The target is YsnE, a putative N-acetyltransferase from Actinomycetota. Its binding site is a largely helical surface with adjoining strand and loop segments, where small nonpolar side chains lie between several arginines.

Target sequence: MLIESRPTTDPEIAALVTAQQRELREADGGLDGQVTVTHDDIRYLAVVAAGRAVACGGIQELDPRTGELKRMYVRPAYRGRGIARQLLAALEELAFQQGYAEIRLETGSYLPAAIGLYTSGGYAPIPVYGEYVANPYSRCFAKRLPVAA

Starting sequence of the 64-residue minibinder: MVLFSAKYLFFNIGIFKEEETGVHYLDIEDEETRDVNLFPFGSLKEAFKQLKKYIKEYEKRRNR

In silico complex, binder last:
């Protein structure tokens, strides 16, 4: 498998984000179901298998020293193969190369696989932040990155 | 813009339109074979035509 940078306008990224949002709506049972690819400033990575993007994730700047992990998704047929962990490692390297000292993220309390991925990857719970404060199901996590000497 | 979404047997199916280009995409994931396909079309009608072809070919194989 290969991990590649992809632009925010990439049709394969659009397909993965659309599939993610559909799956989240089904799990959540009631949120407004508009699906858009809206963040031109997200730096995307995709996992490619047999010539197709089968997973994605991205880093968006929260501030000059903090990146936010967004759009993590692995197609159902490719789950349970360590793809999400490999992608997470690549996104952490990307965030380090951008100069971030910390990665933050939000996920749902109803998504135990995602929580398990992050906690086993060295992410620690933090207070809910930003737009997520209004959502009682949001769980927020952070991981400090190596500092430059 | 999402125009169609369904799960049928082992298929995860989506049709969406990319607003800047006007291109319609048919996204088909087959969970049984792990095939993932993304097809561009000029219209929603053509996207549905390809989807129907996919399902017809699958059902033909199943009935054998």
């Amino acid at each position: 498998m290969l991990i590649e940078s992809r632009p925010t306008t990439d049709p394969e990224i659009a397909a993965l984000v659309t599939a993610q949002q559909r799956e989240l709506r089904e799990a959540d049972g009631g949120l407004d179901g508009q699906v858009t690819v809206t963040h031109d400033d997200i730096r995307y990575l995709a996992v490619v298998a047999a010539g197709r993007a089968v997973a994605c994730g991205g880093i968006q700047e929260l501030d000059p020293r903090t990146g936010e992990l967004k759009r993590m998704y692995v197609r159902p047929a490719y789950r349970g193969r360590g793809i999400a962990r490999q992608l997470l490692a690549a996104l952490e390297e990307l965030a380090f190369q951008q100069g971030y000292a910390e990665i933050r993220l939000e996920t749902g309390s109803y998504l135990p696989a995602a929580i398990g991925l992050y906690t086993s990857g060295g992410y620690a719970p933090i207070p809910v932040y930003g737009e997520y404060v209004a959502n009682p199901y949001s769980r927020c996590f952070a991981k400090r990155l190596p500092v430059a000497a | 813009m999402v125009l169609f979404s369904a799960k049928y047997l082992f298929f995860n199916i989506g049709i969406f339109k990319e607003e800047e280009t006007g291109v319609h995409y048919l996204d088909i994931e087959d969970e049984e074979t792990r095939d993932v396909n993304l097809f561009p079309f000029g219209s929603l009608k053509e996207a549905f035509k390809q989807l129907k072809k996919y399902i017809k070919e699958y059902e033909k194989r199943r009935n054998r």

All structures and effects on binding described here come from a structure prediction model and are plausible estimates, not measurements.

The starting binder meets the target mainly through four strands. Its Phe16, Tyr25, Asp27 and Leu38 cover a helical patch formed by target Pro11, Glu12, Ala14 and Ala15. Binder Asp27 and Glu29 form salt bridges with target Arg75, and binder Ser5 hydrogen-bonds to target Arg22. Every change is made in the binder, and each variant is built on and compared with the best design so far, called the baseline.

Val36→Lys makes predicted binding much weaker. In the baseline, this fourth-strand valine rests against target Arg52 and Arg75, and its backbone hydrogen-bonds to Arg52. The variant has no reliably modelled position on the target, so the explanation is an inference: valine can lie along the hydrocarbon portions of the arginines, whereas lysine brings a long, positively charged side chain between two like charges.

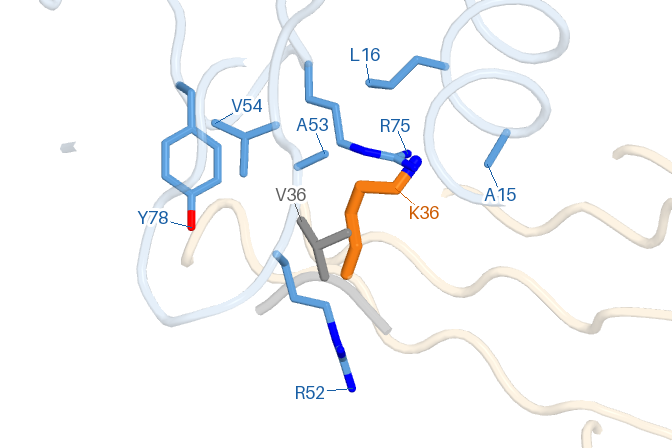
Val36→Lys is overlaid on the baseline pose near target Arg52, Val54 and Arg75, with the old side chain in gray, the new one in orange and target residues in blue. In every panel, a dashed line is a polar contact in that particular model; the text goes by what most predictions agree on, which may be fewer bonds.

Arg34→Pro is computed to be strongly unfavorable. Binder Arg34, also in the fourth strand, contacts target Ala77, Tyr78 and Arg81. It hydrogen-bonds to the backbone of Ala77 and, through its own backbone, to Tyr78. No dependable complex is obtained with proline, which lacks an amide hydrogen and restricts the main chain. It may therefore distort the strand and disrupt the bond to Tyr78.

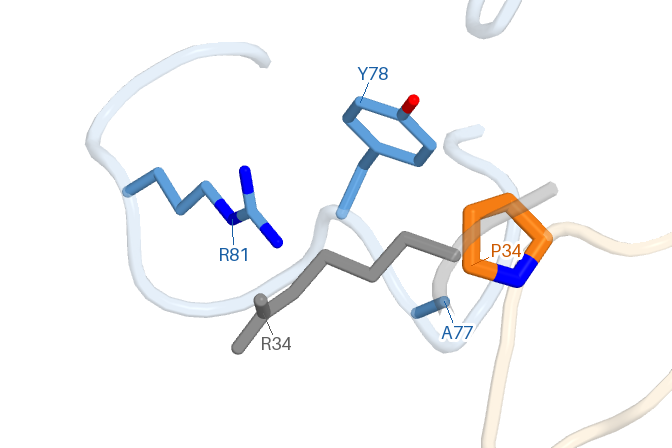
Arg34→Pro is shown with target Ala77, Tyr78 and Arg81.

The variant combining Tyr25→Phe and Asp27→Trp is far inferior by the score. In the baseline's third strand, Tyr25 lies on target Pro11, while Asp27 touches target Ala15 and pairs with Arg75. The changes remove a hydroxyl and replace a small acid with a bulky ring system, and the binding mode becomes uncertain. Loss of the salt bridge is a plausible cause, although the two changes are not separated.

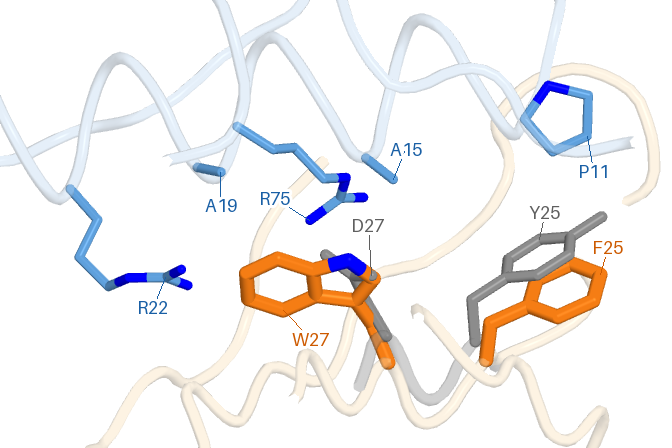
Tyr25→Phe and Asp27→Trp are overlaid on the baseline pose beside target Pro11, Ala15 and Arg75.

With Glu29→Trp and Val36→Trp, predicted binding is much weaker. Binder Glu29, in the third strand, forms a salt bridge with target Arg75 and a hydrogen bond to the backbone of Ala77, and binder Val36 touches the same arginine. The model cannot place this variant with confidence. Two tryptophans may crowd Arg75 while depriving it of an acidic partner.

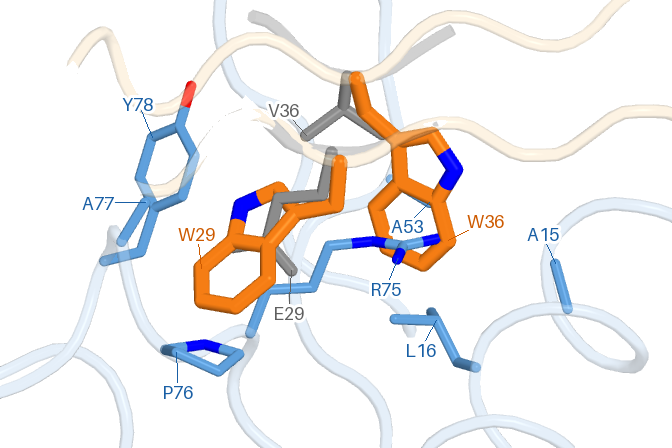
Glu29→Trp and Val36→Trp are superimposed on the baseline pose around target Ala53, Arg75 and Ala77.

Arg34→Tyr together with Val36→Lys is computed to be highly unfavorable. No trustworthy arrangement replaces the original contacts with target Arg52, Arg75, Ala77 and Tyr78. Because the lysine alone carries a large penalty, the result says little about tyrosine at position 34.

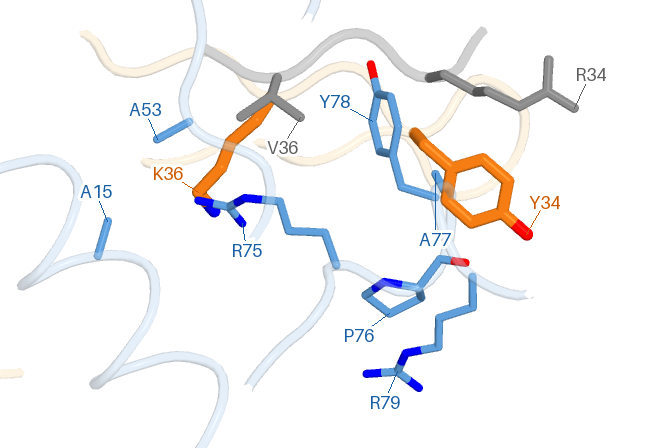
Arg34→Tyr and Val36→Lys are laid onto the baseline pose near target Arg75, Ala77 and Tyr78.

Pairing Glu29→Gln with Leu38→Asn gives a variant that is markedly inferior by the score. Its placement on the target is unresolved. Glutamine keeps roughly the shape of Glu29 but lacks the charge for a salt bridge to target Arg75. Asparagine puts a polar amide where the fourth-strand leucine covers target Pro11, Glu12 and Ala15. Either loss could account for the result.

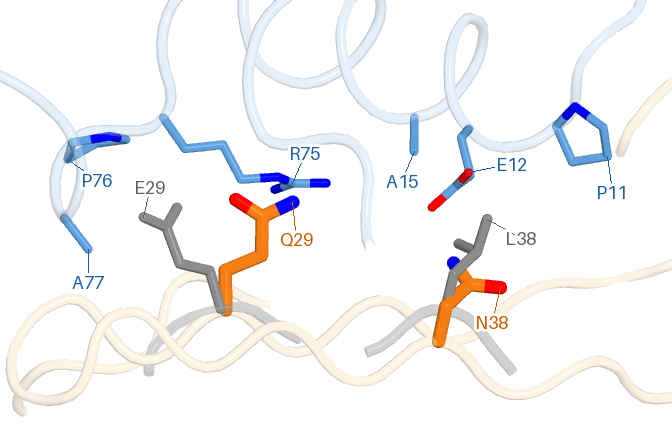
Glu29→Gln and Leu38→Asn are overlaid on the baseline pose with target Pro11, Glu12, Ala15 and Arg75.

Glu29→Trp alone leads to much weaker predicted binding. Tryptophan cannot reproduce the glutamate's charge pairing with target Arg75, and no well-defined complex emerges. The change is thus damaging even with binder Val36 intact, although lost charge and added bulk remain competing explanations.

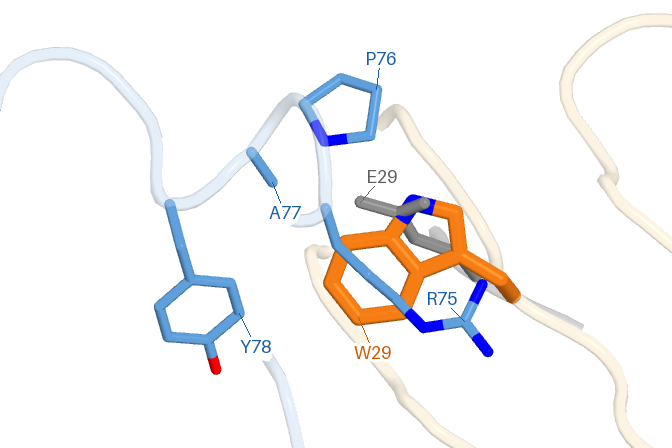
Glu29→Trp is shown beside target Arg75, Pro76, Ala77 and Tyr78.

The combination of Ile13→Tyr and Glu29→Val is computed to be very unfavorable. Binder Ile13, in the second strand, only grazes target Arg22, whereas Glu29 makes specific polar contacts with target Arg75 and Ala77 that a valine side chain cannot supply. The new contacts cannot be assigned reliably. The result agrees with the other replacements of Glu29, but the tyrosine may also contribute.

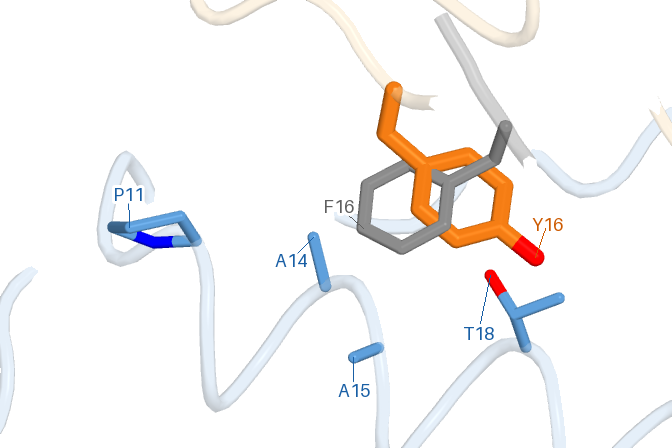
The Ile13→Tyr and Glu29→Val variant is shown near target Arg75, Pro76 and Ala77.

Gly14→Asp makes predicted binding stronger. The second-strand glycine has only marginal contact with target Arg22, whereas aspartate forms a salt bridge with it and rests against target Thr18. Binder Ser5 loses its hydrogen bond to Arg22, but the new charge pair appears to outweigh that loss. This variant becomes the baseline.

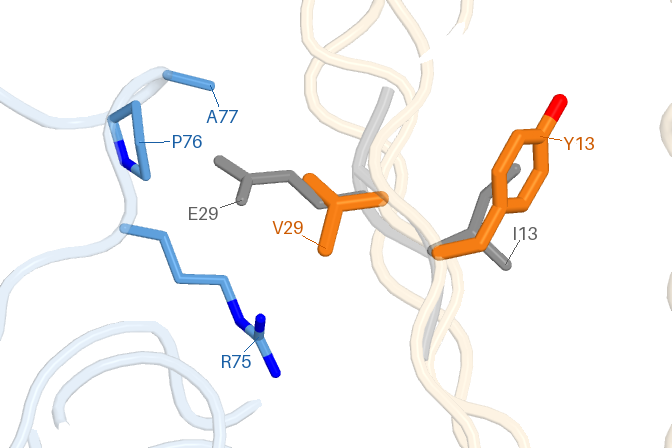
The Ile13→Tyr and Glu29→Val variant is shown near target Arg75, Pro76 and Ala77.



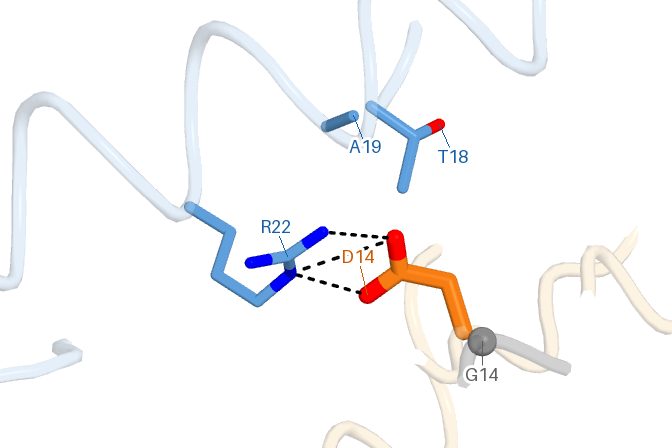
Gly14→Asp is shown with target Thr18, Ala19 and Arg22.

A variant carrying Met1→Gln and Val36→Asp is far inferior by the score. Binder Met1 only brushes target Val35, while Val36 lies against target Arg52 and Arg75. An acid might seem suited to those arginines, yet the variant adopts no convincing pose. Aspartate gives up nonpolar packing and favors strands less than valine does, which may explain the result, although its effect is not isolated.

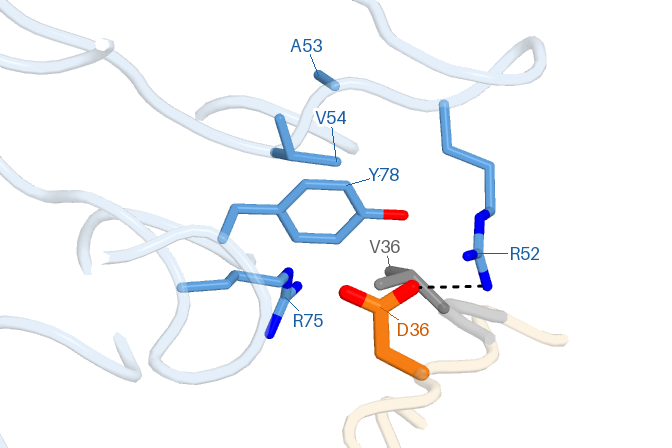
Val36→Asp is shown among target Arg52, Val54, Arg75 and Tyr78.

Glu19→Ile leaves predicted binding essentially unchanged. Neither side chain at this loop position makes a persistent contact with the target. Elsewhere, binder Arg34 ceases to touch target Arg81, with no evident consequence. The baseline stays as it is.

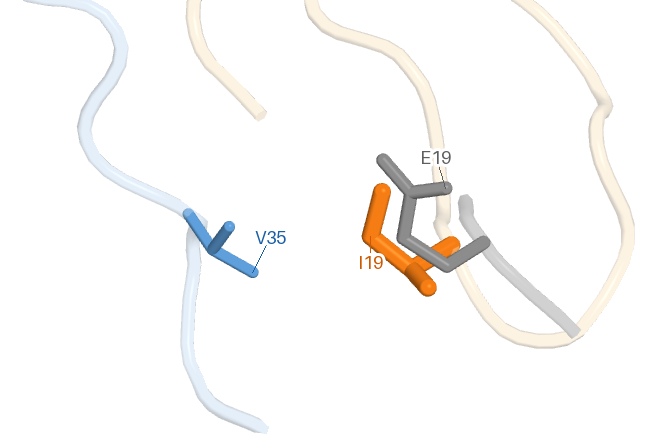
Glu19→Ile is shown with target Val35.

Val2→Leu with Arg34→Gly is computed to be favorable. In the current baseline, the first-strand valine scarcely reaches target Thr18. The longer leucine lies against target Thr18, Arg22 and Val35 and forms a main-chain hydrogen bond with the Val35 backbone. Gly34 gives up the arginine's side-chain contacts but keeps the backbone bond to target Tyr78, and it removes a positive charge near target Arg81.

Binder Ser5 also regains its bond to target Arg22, while binder Asp14 loses contact with target Thr18 and binder Glu29 loses its bond to target Ala77. Better packing, reduced repulsion or both may explain the gain, and the two changes are carried forward.

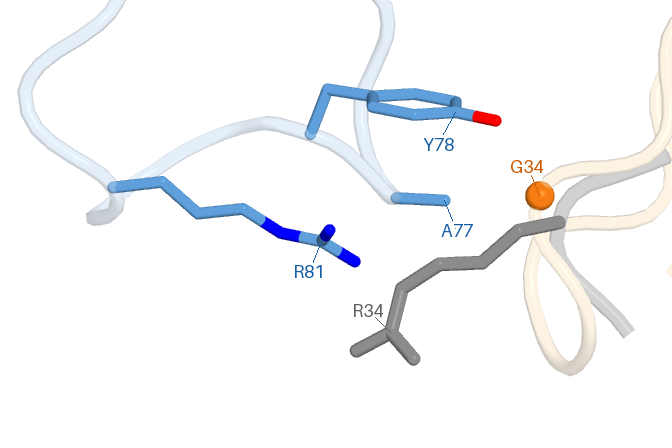
Arg34→Gly is shown beside target Ala77, Tyr78 and Arg81.

Predicted binding is much weaker with Met1→Tyr and Val36→Trp. Binder Met1 now rests on target Gln34, whereas tyrosine finds no lasting partner. Trp36 retains the valine's contacts with target Arg52 and Arg75, reaches Glu12 and Ala53, and hydrogen-bonds to the Ala53 backbone. These added contacts do not explain the outcome. The large ring may be hard to accommodate, or the loss at position 1 may matter.

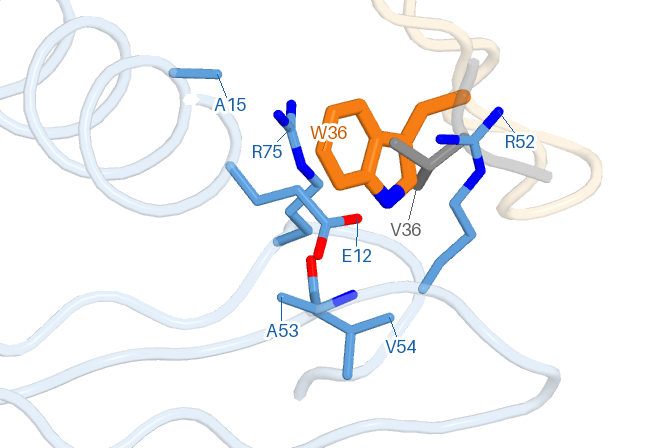
Val36→Trp is shown with target Glu12, Arg52, Ala53 and Arg75.

Asp27→Glu is far inferior by the score. Glutamate preserves the salt bridge to target Arg75 but no longer touches Ala15, and binder Val36 loses its packing against target Arg52. The extra methylene seems to disturb a close fit, suggesting that length matters here as well as charge.

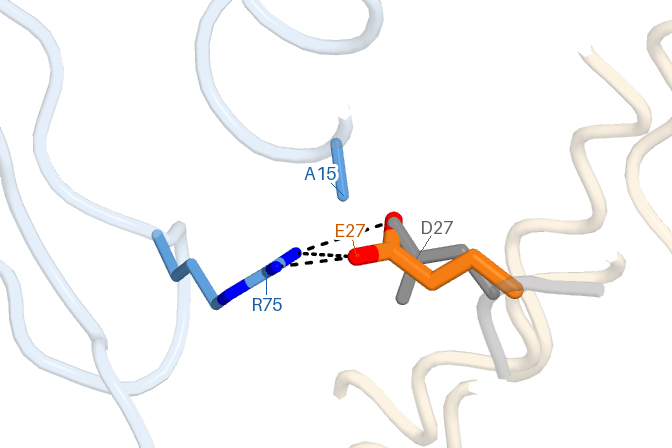
Asp27→Glu is shown with target Ala15 and Arg75.

Phe11→Leu combined with Glu19→Ile is superior by the score. Position 11, in the second strand, has no sustained target contact with either side chain. In the binder loop, Glu19 only skims target Val37, whereas Ile19 settles against Thr38. Neighboring binder Glu20 also gains contact with target Thr38, and its hydrogen bond shifts to the backbone of target His39. Since Glu19→Ile alone is neutral on an earlier baseline, the gain could reflect Leu11, the changes adopted in between acting with Ile19, or both. Leu11 and Ile19 enter the baseline.

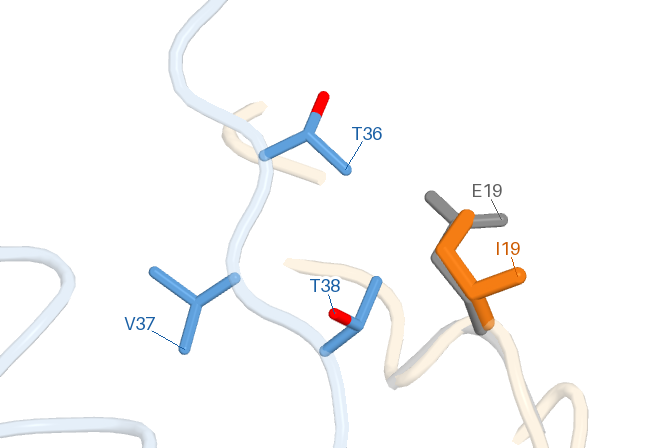
Glu19→Ile is shown alongside target Thr36, Val37 and Thr38.

Asp14→Leu with Glu31→Asp is computed to be unfavorable. Leu14 contacts target Thr18 and Ala19 but forfeits the salt bridge to Arg22. In a binder loop, Glu31 lies against target Pro76, whereas the shorter aspartate only grazes Pro76 and Ala77. Binder Glu29 recovers its hydrogen bond to the Ala77 backbone, apparently without making up the difference. The lost salt bridge is a likely cause given the result for Gly14→Asp, though position 31 may contribute. Neither change is kept.

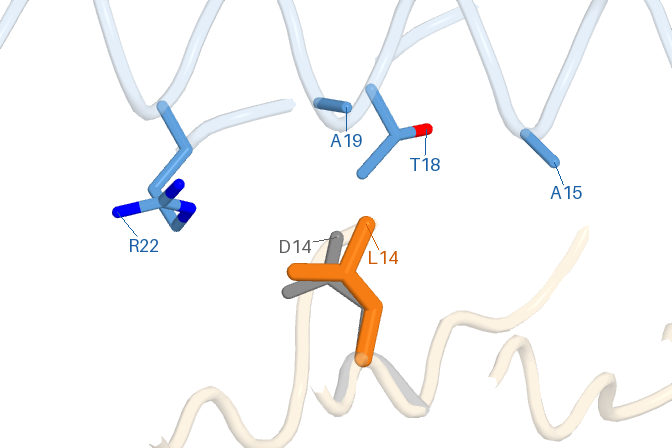
Asp14→Leu is shown with target Ala15, Thr18, Ala19 and Arg22.

The best design overall carries Val2→Leu, Phe11→Leu, Gly14→Asp, Glu19→Ile and Arg34→Gly. It is far superior to the start by the score, and its interface is predicted with confidence.

Final sequence: MLLFSAKYLFLNIDIFKEIETGVHYLDIEDEETGDVNLFPFGSLKEAFKQLKKYIKEYEKRRNR

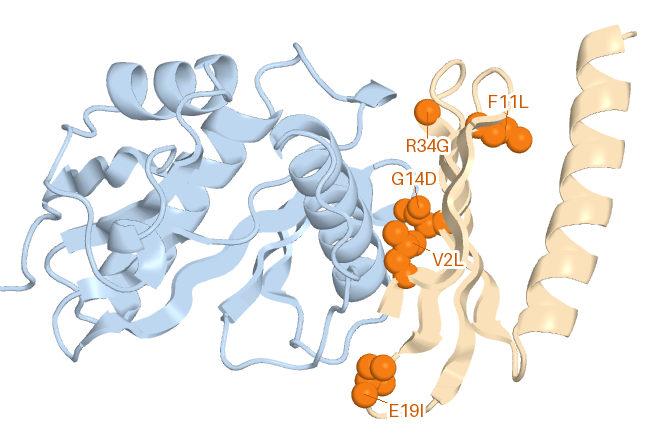
The final complex is shown with the target in pale blue, the binder in pale orange and the side chains that differ from the start as orange spheres.

The predictions favor a binder that meets this target's arginines with well-placed acids: Asp14 for target Arg22, and Asp27 and Glu29 for target Arg75. They also favor a compact nonpolar valine at position 36, against target Arg52 and Arg75. Binder Phe16, Tyr25 and Leu38 provide aromatic and aliphatic cover for the helix around target Pro11 and Ala15, although none is varied alone. Binder Leu2 and Ile19 add nonpolar contact along the target loop from Val35 to Thr38, and Gly34 keeps the backbone bond to target Tyr78 without a positive charge. Support for these three comes only from paired changes.

The predictions disfavor proline at binder position 34, lysine at 36, a longer acid at 27 and loss of the acid at 29. With less certainty, they also disfavor tryptophan or aspartate at 36 and leucine at 14. Around target Arg75 in particular, a matching charge or extra contacts appear to be insufficient unless the side chain also fits the available space.